User: The target is a DUF7344 domain-containing protein from Halogranum, possibly just one domain of it.

Target sequence: MSVEDRGSTFTIATTDDDLDADIPAETASDVFANARRRAVLTCLRDRDSTMEIDELAEAVAAEEFGTSREEVPEDRFERVLVSLHHTHLPKLADASIVSITQTNGVHVTGNAAAFEVLA

The starting design is a 90-residue minibinder: MSRRERRRRINRALYGLARFRERLLRRMERRFKGMSIEERRAELEAVQETLLEAMRIIARALGRPSLARAYEEYQRENAAEEVREYVEAA

Folding the sequences together gives this model.
């Protein structure tokens, strides 16, 4: 398992670590139709590309509410967190726009090609 | 256990449940061949209600009422759209 011929690294989670970041035009259009998914990518781009999932939800909520991360109301944070868990991160991961690792909590990493498409 | 560690474990569990829900919905798509629109809607609504209610109950038990409200809102806003998407994709 740890020596796959695709050049990917083995992880013990369900996350794909895909180094080929070509994103089909149809997929990019669907993904970028939603403002929250765009905010996720903006936050990852601005923060060294990797964030723990609850830190990401906090940053997205802060951007949407127009405040600092410390001033985000709890209900705003929780609404974003639930939507990331159930809708947005699955769509972003399926499109290979983000990679998710679960070895030490849940970390979300933005793929470099996705940041260029976001422009 | 620290507050931060407990939060991370909860968020990991919630993410795992979200992935389970996604796999279940994909499996239901494979079963939809031959089903009426009403049957597809009923199946999807039952699964969504069960899973999201369990998450809401967990959130309340953990003392996070804002999270429980977030699940209630997610269910209202997303259940209809998700059901429509799967029903109309056939």

What is the site like?

Expert: It is mostly helical, with acidic target residues such as D54 and E78 around L81, V82, H85 and H86, and strand residues I100, Q102 and V106 alongside. The binder meets it mainly with its first and third helices. All structures and outcomes here are computed by a model, not measured. Each binder mutant is compared with the template, the best design so far.

User: What happens with R to S at position 7, R to L at 64 and E to Q at 82?

Expert: Binder R7 and R64 form salt bridges with target D54 and E78 respectively, while E82 has no stable partner. The mutant scores about level, so the template stays. The binder repositions, S7 hydrogen-bonds to target D54 and meets F77, and L64 and Q82 lie free. A new bridge from binder R6 to target E78 may offset the losses.

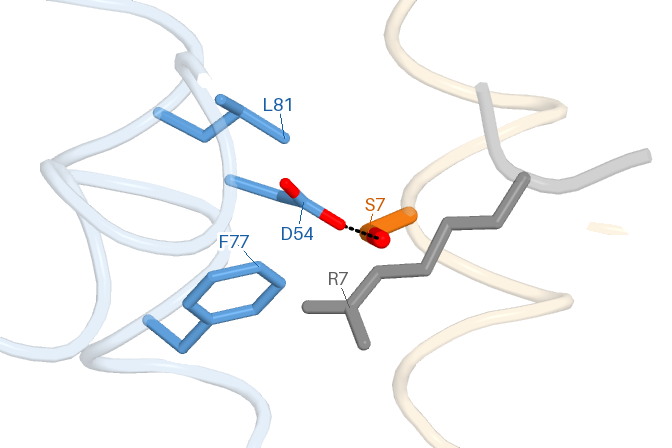
R to S at position 7, with the old side chain gray, the new one orange and target D54, F77 and L81 blue. Only one of the repeated predictions is pictured each time, with dashes for its possible hydrogen bonds; a bond that most other predictions lack is treated as absent in the text.

User: And R to E at position 12?

Expert: Binder R12 hydrogen-bonds to the backbone of target Q102. The substitution is predicted to improve binding, and this mutant becomes the template. E12 rests against target Q102 and G105 and hydrogen-bonds to the backbone of N104 and G105. A carboxylate accepts bonds from backbone NH groups, which probably suits this loop.

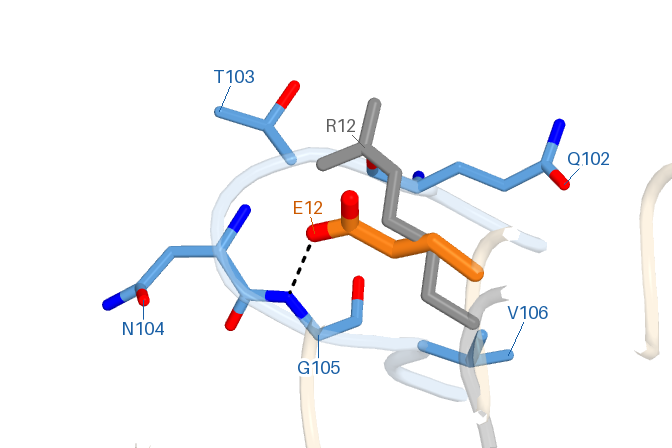
R to E at position 12, beside target Q102 through V106.

User: How about R to Y at position 8, E to H at 12 and R to E at 19?

Expert: Binder R8 pairs with target E52, E12 holds the target's loop, and R19 contacts target P90 and pairs with D94. Predicted affinity decreases. In an altered pose, Y8 only grazes target G105, H12 bonds to Q102, and E19 has no partner. Losing the salt bridges and the loop hold could each contribute.

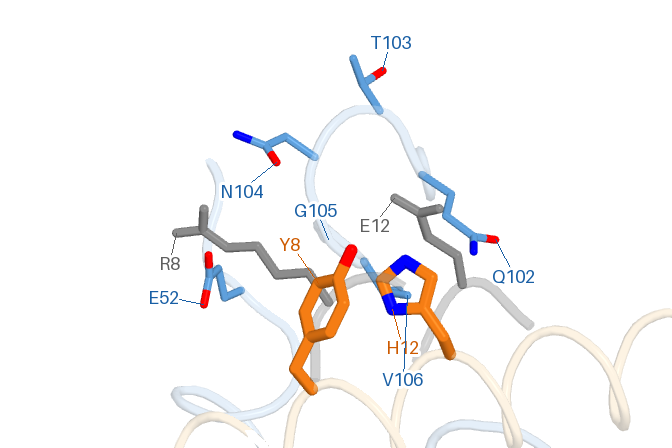
E to H at position 12 and R to Y at 8, near target E52 and Q102 through V106.

User: Take G to T at position 16, R to N at 19 and Y to I at 71.

Expert: Binder G16 skims target Q102, R19 pairs with target D94, and Y71 lies against target V82 and H86, hydrogen-bonding to the latter. This mutant scores far below the template. The model cannot place it reliably, so no contacts explain the drop or single out a substitution.

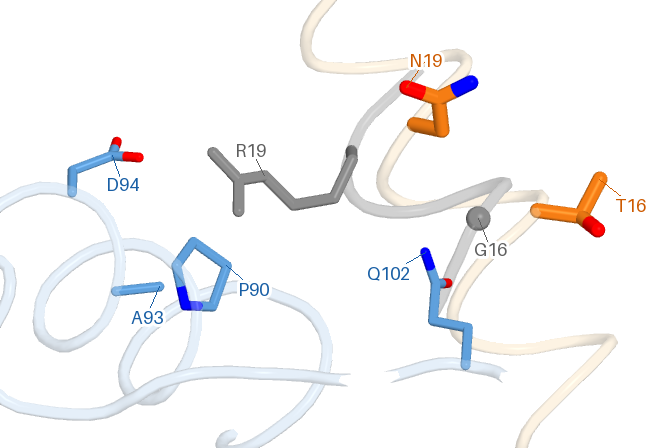
R to N at position 19 and G to T at 16, overlaid on the template's pose near target P90, D94 and Q102.

User: What about S to H at position 66 with Y to K at 71?

Expert: Binder S66 touches target E74 and bonds to D75, while Y71 covers target V82 and H86. Predicted binding is essentially unchanged, and the template stands. The binder moves, with H66 bonding to target E78. K71 still touches target V82 and bonds to H86, so lysine's long chain and polar tip may stand in for tyrosine.

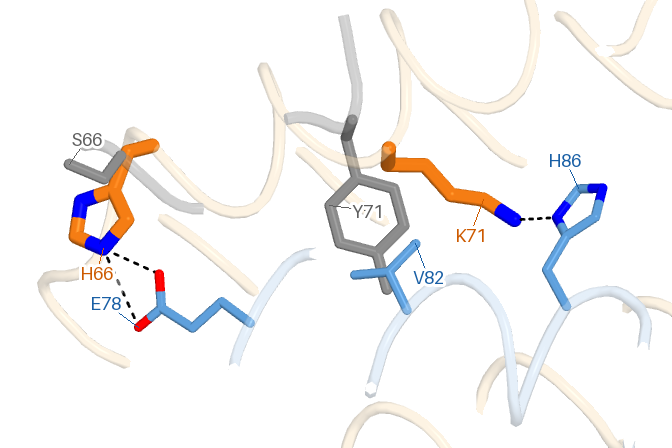
Y to K at position 71 and S to H at 66, with target E78, V82 and H86.

User: And R to Q at position 21?

Expert: Binder R21 leans on target H86 and hydrogen-bonds to it. The prediction is about even, so the substitution is not kept. Q21 hardly reaches that histidine, suggesting the contact adds little in this template.

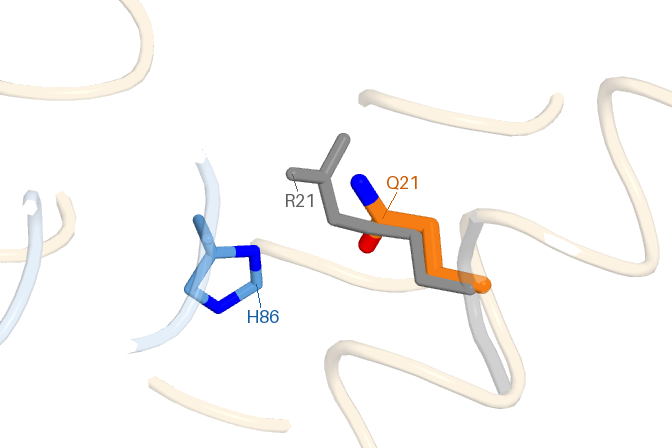
R to Q at position 21, next to target H86.

User: Suppose we combine Y to F at position 15 with R to S at 21.

Expert: Binder Y15 sits among target H85, P90, I100 and Q102, with a backbone hydrogen bond to H85, and R21 meets target H86. The pair is computed to be strongly unfavorable. F15 stays in much the same patch without that bond, S21 loses the target, and binder R4 and R8 release target E52. Since glutamine is tolerated at 21, the tyrosine may matter, but serine could also be responsible.

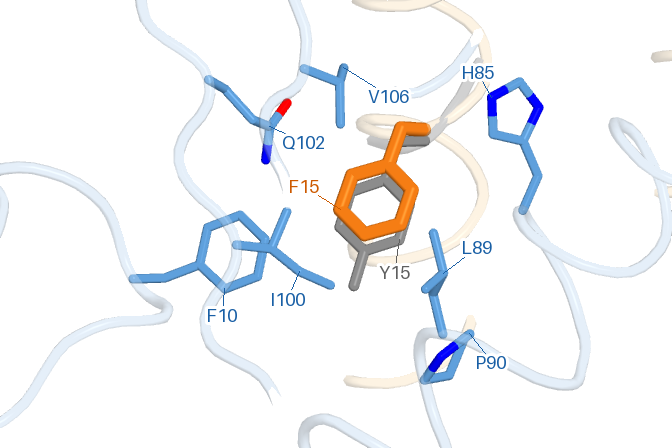
Y to F at position 15, among target H85, L89, P90, I100, Q102 and V106.

User: What do R to K at position 8, L to I at 52 and R to H at 64 do?

Expert: Binder R8 pairs with target E52 and touches N104 and G105, L52 brushes target H86, and R64 pairs with target E78. The mutant comes out behind in the prediction. As the binder resettles, K8 keeps the bridge but leaves the loop, while I52 and H64 make no lasting contact. Charge alone may be insufficient at 8, though the effects cannot be separated.

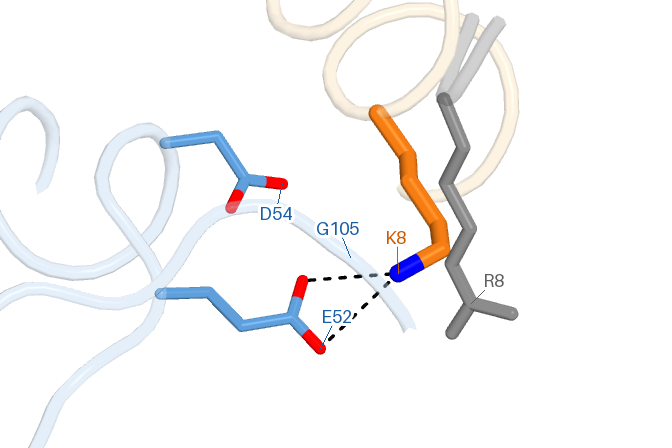
R to K at position 8, near target E52, D54 and G105.

User: How does E to Q at position 73 fare?

Expert: Binder E73 lies along target R79 and forms a salt bridge with it. The mutant scores on a par with the template, which is retained. Q73 still lies along the arginine, so the charge pairing appears dispensable.

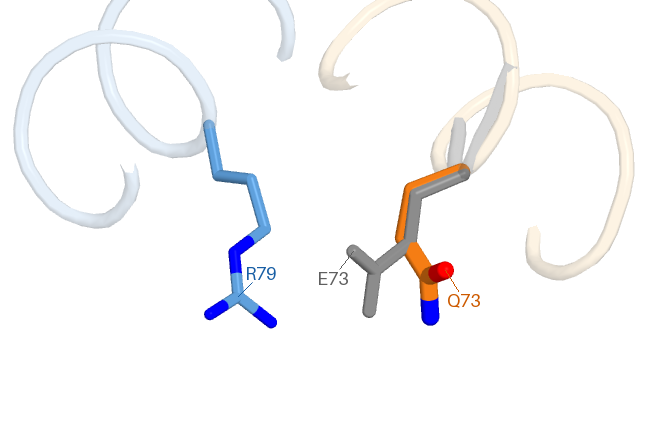
E to Q at position 73, beside target R79.

User: Consider R to L at position 7, L to I at 52 and R to M at 69.

Expert: Binder R7 and R69 pair with target D54 and D75 respectively, and L52 just reaches target H86. These substitutions are predicted to impair binding. L7 meets target D54 and F77, I52 and M69 lie free, and the displaced binder loses E12's bond to target N104. Serine at 7 is tolerated in another combination, so that lost bridge seems an incomplete explanation.

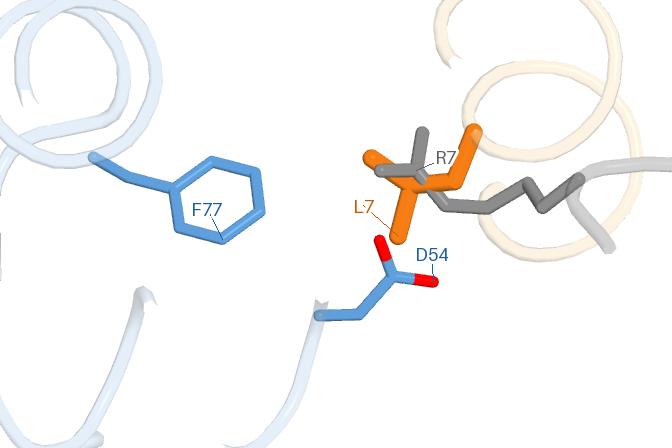
R to L at position 7, with target D54 and F77.

User: What of A to K at position 18, R to K at 19 and E to Y at 73?

Expert: Binder A18 nestles against target H85 and H86, R19 pairs with target D94, and E73 with target R79. Predicted affinity decreases sharply. K18 touches target H85, K19 has no partner, and Y73 lies against target R79. The binder also moves, perhaps because lysine is too bulky for alanine's place, though nothing isolates that effect.

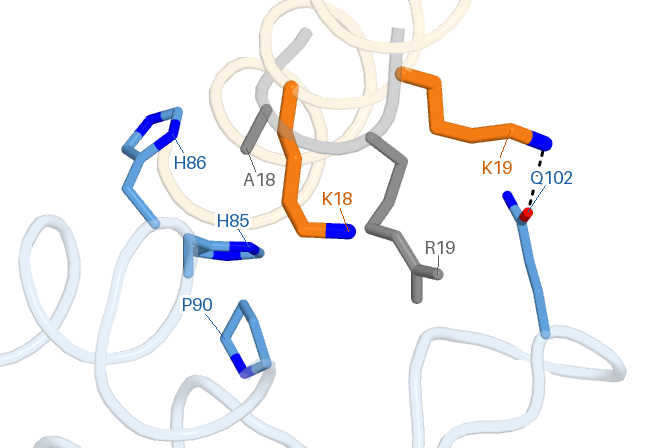
R to K at position 19 and A to K at 18, near target H85, H86, P90 and Q102.

User: And R to N at position 26 with E to K at 73?

Expert: Binder R26 bridges to target D94, and E73 to target R79. The mutant scores below the template. N26 loses its partner, and K73 puts a positive charge beside the target's arginine. Neutral glutamine is tolerated at 73, so repulsion, the loss at 26, or both are plausible causes.

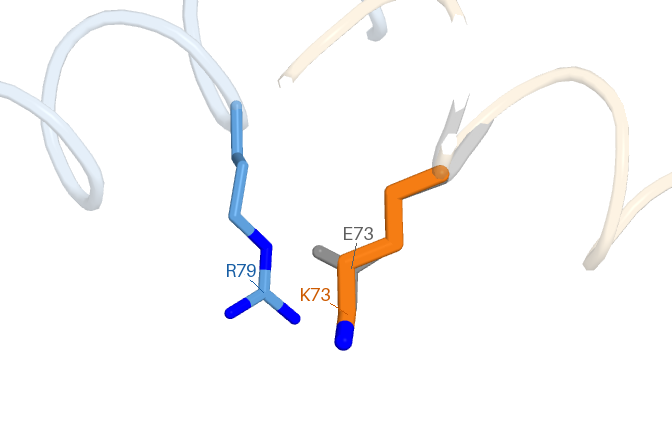
E to K at position 73, beside target R79.

User: How about E to Q at position 22 and N to S at 78?

Expert: Binder E22 sits near the like-charged target D94, and N78 has no stable contact. This mutant comes out ahead in the prediction and becomes the template. Q22 bonds to the backbone of target H86 and touches P90, while S78 remains free. Relief of repulsion is a likely reason, although serine may contribute.

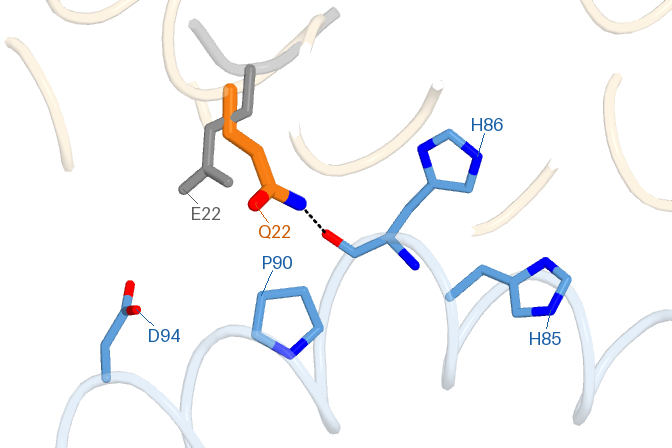
E to Q at position 22, with target H85, H86, P90 and D94.

User: What follows from R to Q at position 21 and Q to E at 22?

Expert: In this template, binder R21 and Q22 both hydrogen-bond to target H86. The change is computed to be unfavorable. Q21 only skims the histidine, and E22 again faces target D94. That fits a cost from repulsion in this pose, but the lost hydrogen bonds may also count.

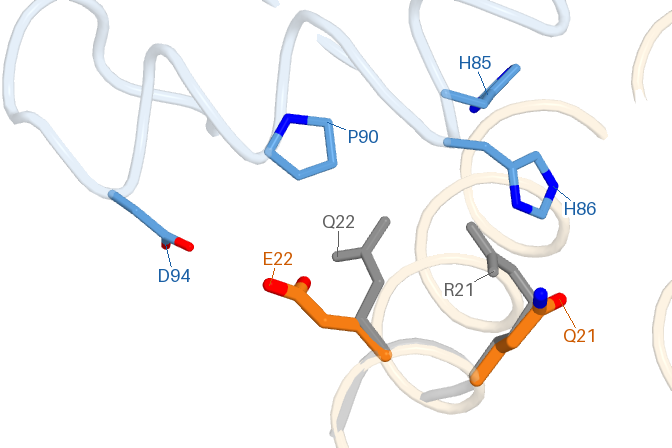
Q to E at position 22 and R to Q at 21, near target H85, H86, P90 and D94.

User: Take N to S at position 11, Q to E at 22 and Y to S at 74.

Expert: Binder N11 touches target I53 and bonds to D54, Q22 bonds to target H86, and Y74 spans target V82, S83 and H86 while bonding to T87. Predicted affinity increases, making this the template. The binder settles differently: S11 meets target L81 and bonds to H85, S74 touches H86, and E22 no longer sits against D94. Binder R6 and R7 gain bridges to target E74 and E58 respectively. The smaller side chains may permit this seating, though neither can be credited alone.

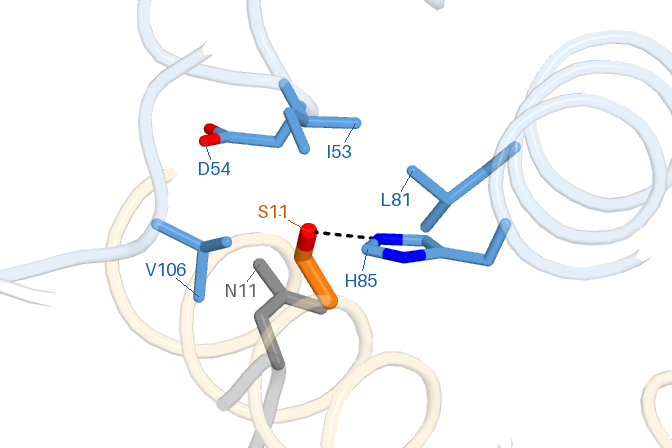
N to S at position 11, among target I53, D54, L81, H85 and V106.

User: And L to P at position 67?

Expert: Binder L67 rests against target E78. The substitution is predicted to impair binding severely and is not kept. No trustworthy complex emerges. Proline lacks a backbone NH and probably distorts the third helix where it meets the target.

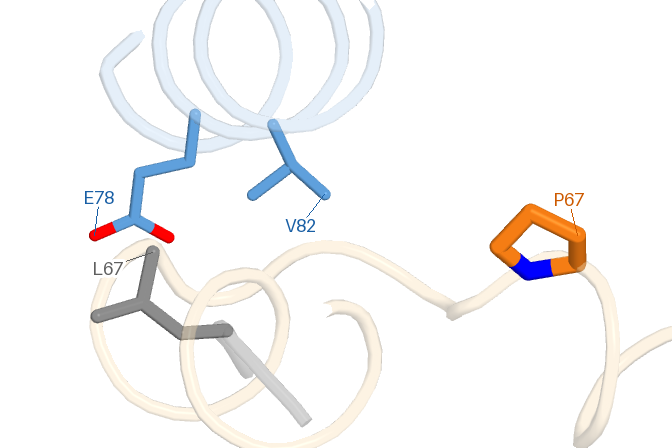
L to P at position 67, overlaid on the template's pose near target E78 and V82.

User: Which design is best overall, and what does this target want?

Expert: The best carries E12, S78, S11 and S74, with position 22 back to E. It scores far above the start, with a confidently predicted interface.

Final sequence: MSRRERRRRISEALYGLARFRERLLRRMERRFKGMSIEERRAELEAVQETLLEAMRIIARALGRPSLARAYEESQRESAAEEVREYVEAA

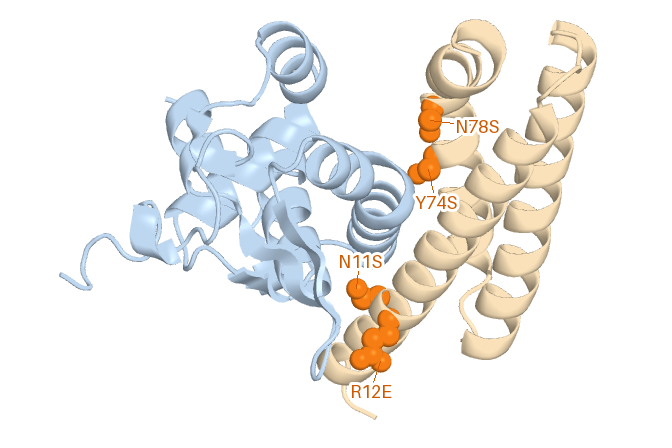
The final complex, with the target pale blue, the binder pale orange and side chains that differ from the start as orange spheres.

The predictions favor arginines at binder positions 4, 6, 7 and 8, facing target E52, E55, E58 and E74. Hydrophobic binder I10 and L14 cover target L81, and Y15 lies against target I100, Q102 and V106. Glutamate at 12 is the one gain shown in isolation, although its final contact is with target V106 rather than the loop backbone. Small serines at 11 and 74 together suit target H85 and H86, while binder L67, A70 and Y71 line the target helix from E78 to H86.

Binder positions 21 and 73 each tolerate glutamine, and the preference at 22 appears to depend on the pose. The predictions argue most clearly against proline at 67. Less certainly, since these changes come in combinations, they disfavor replacing binder R8, Y15 or R19, adding bulk at 18, and placing a positive charge beside target R79.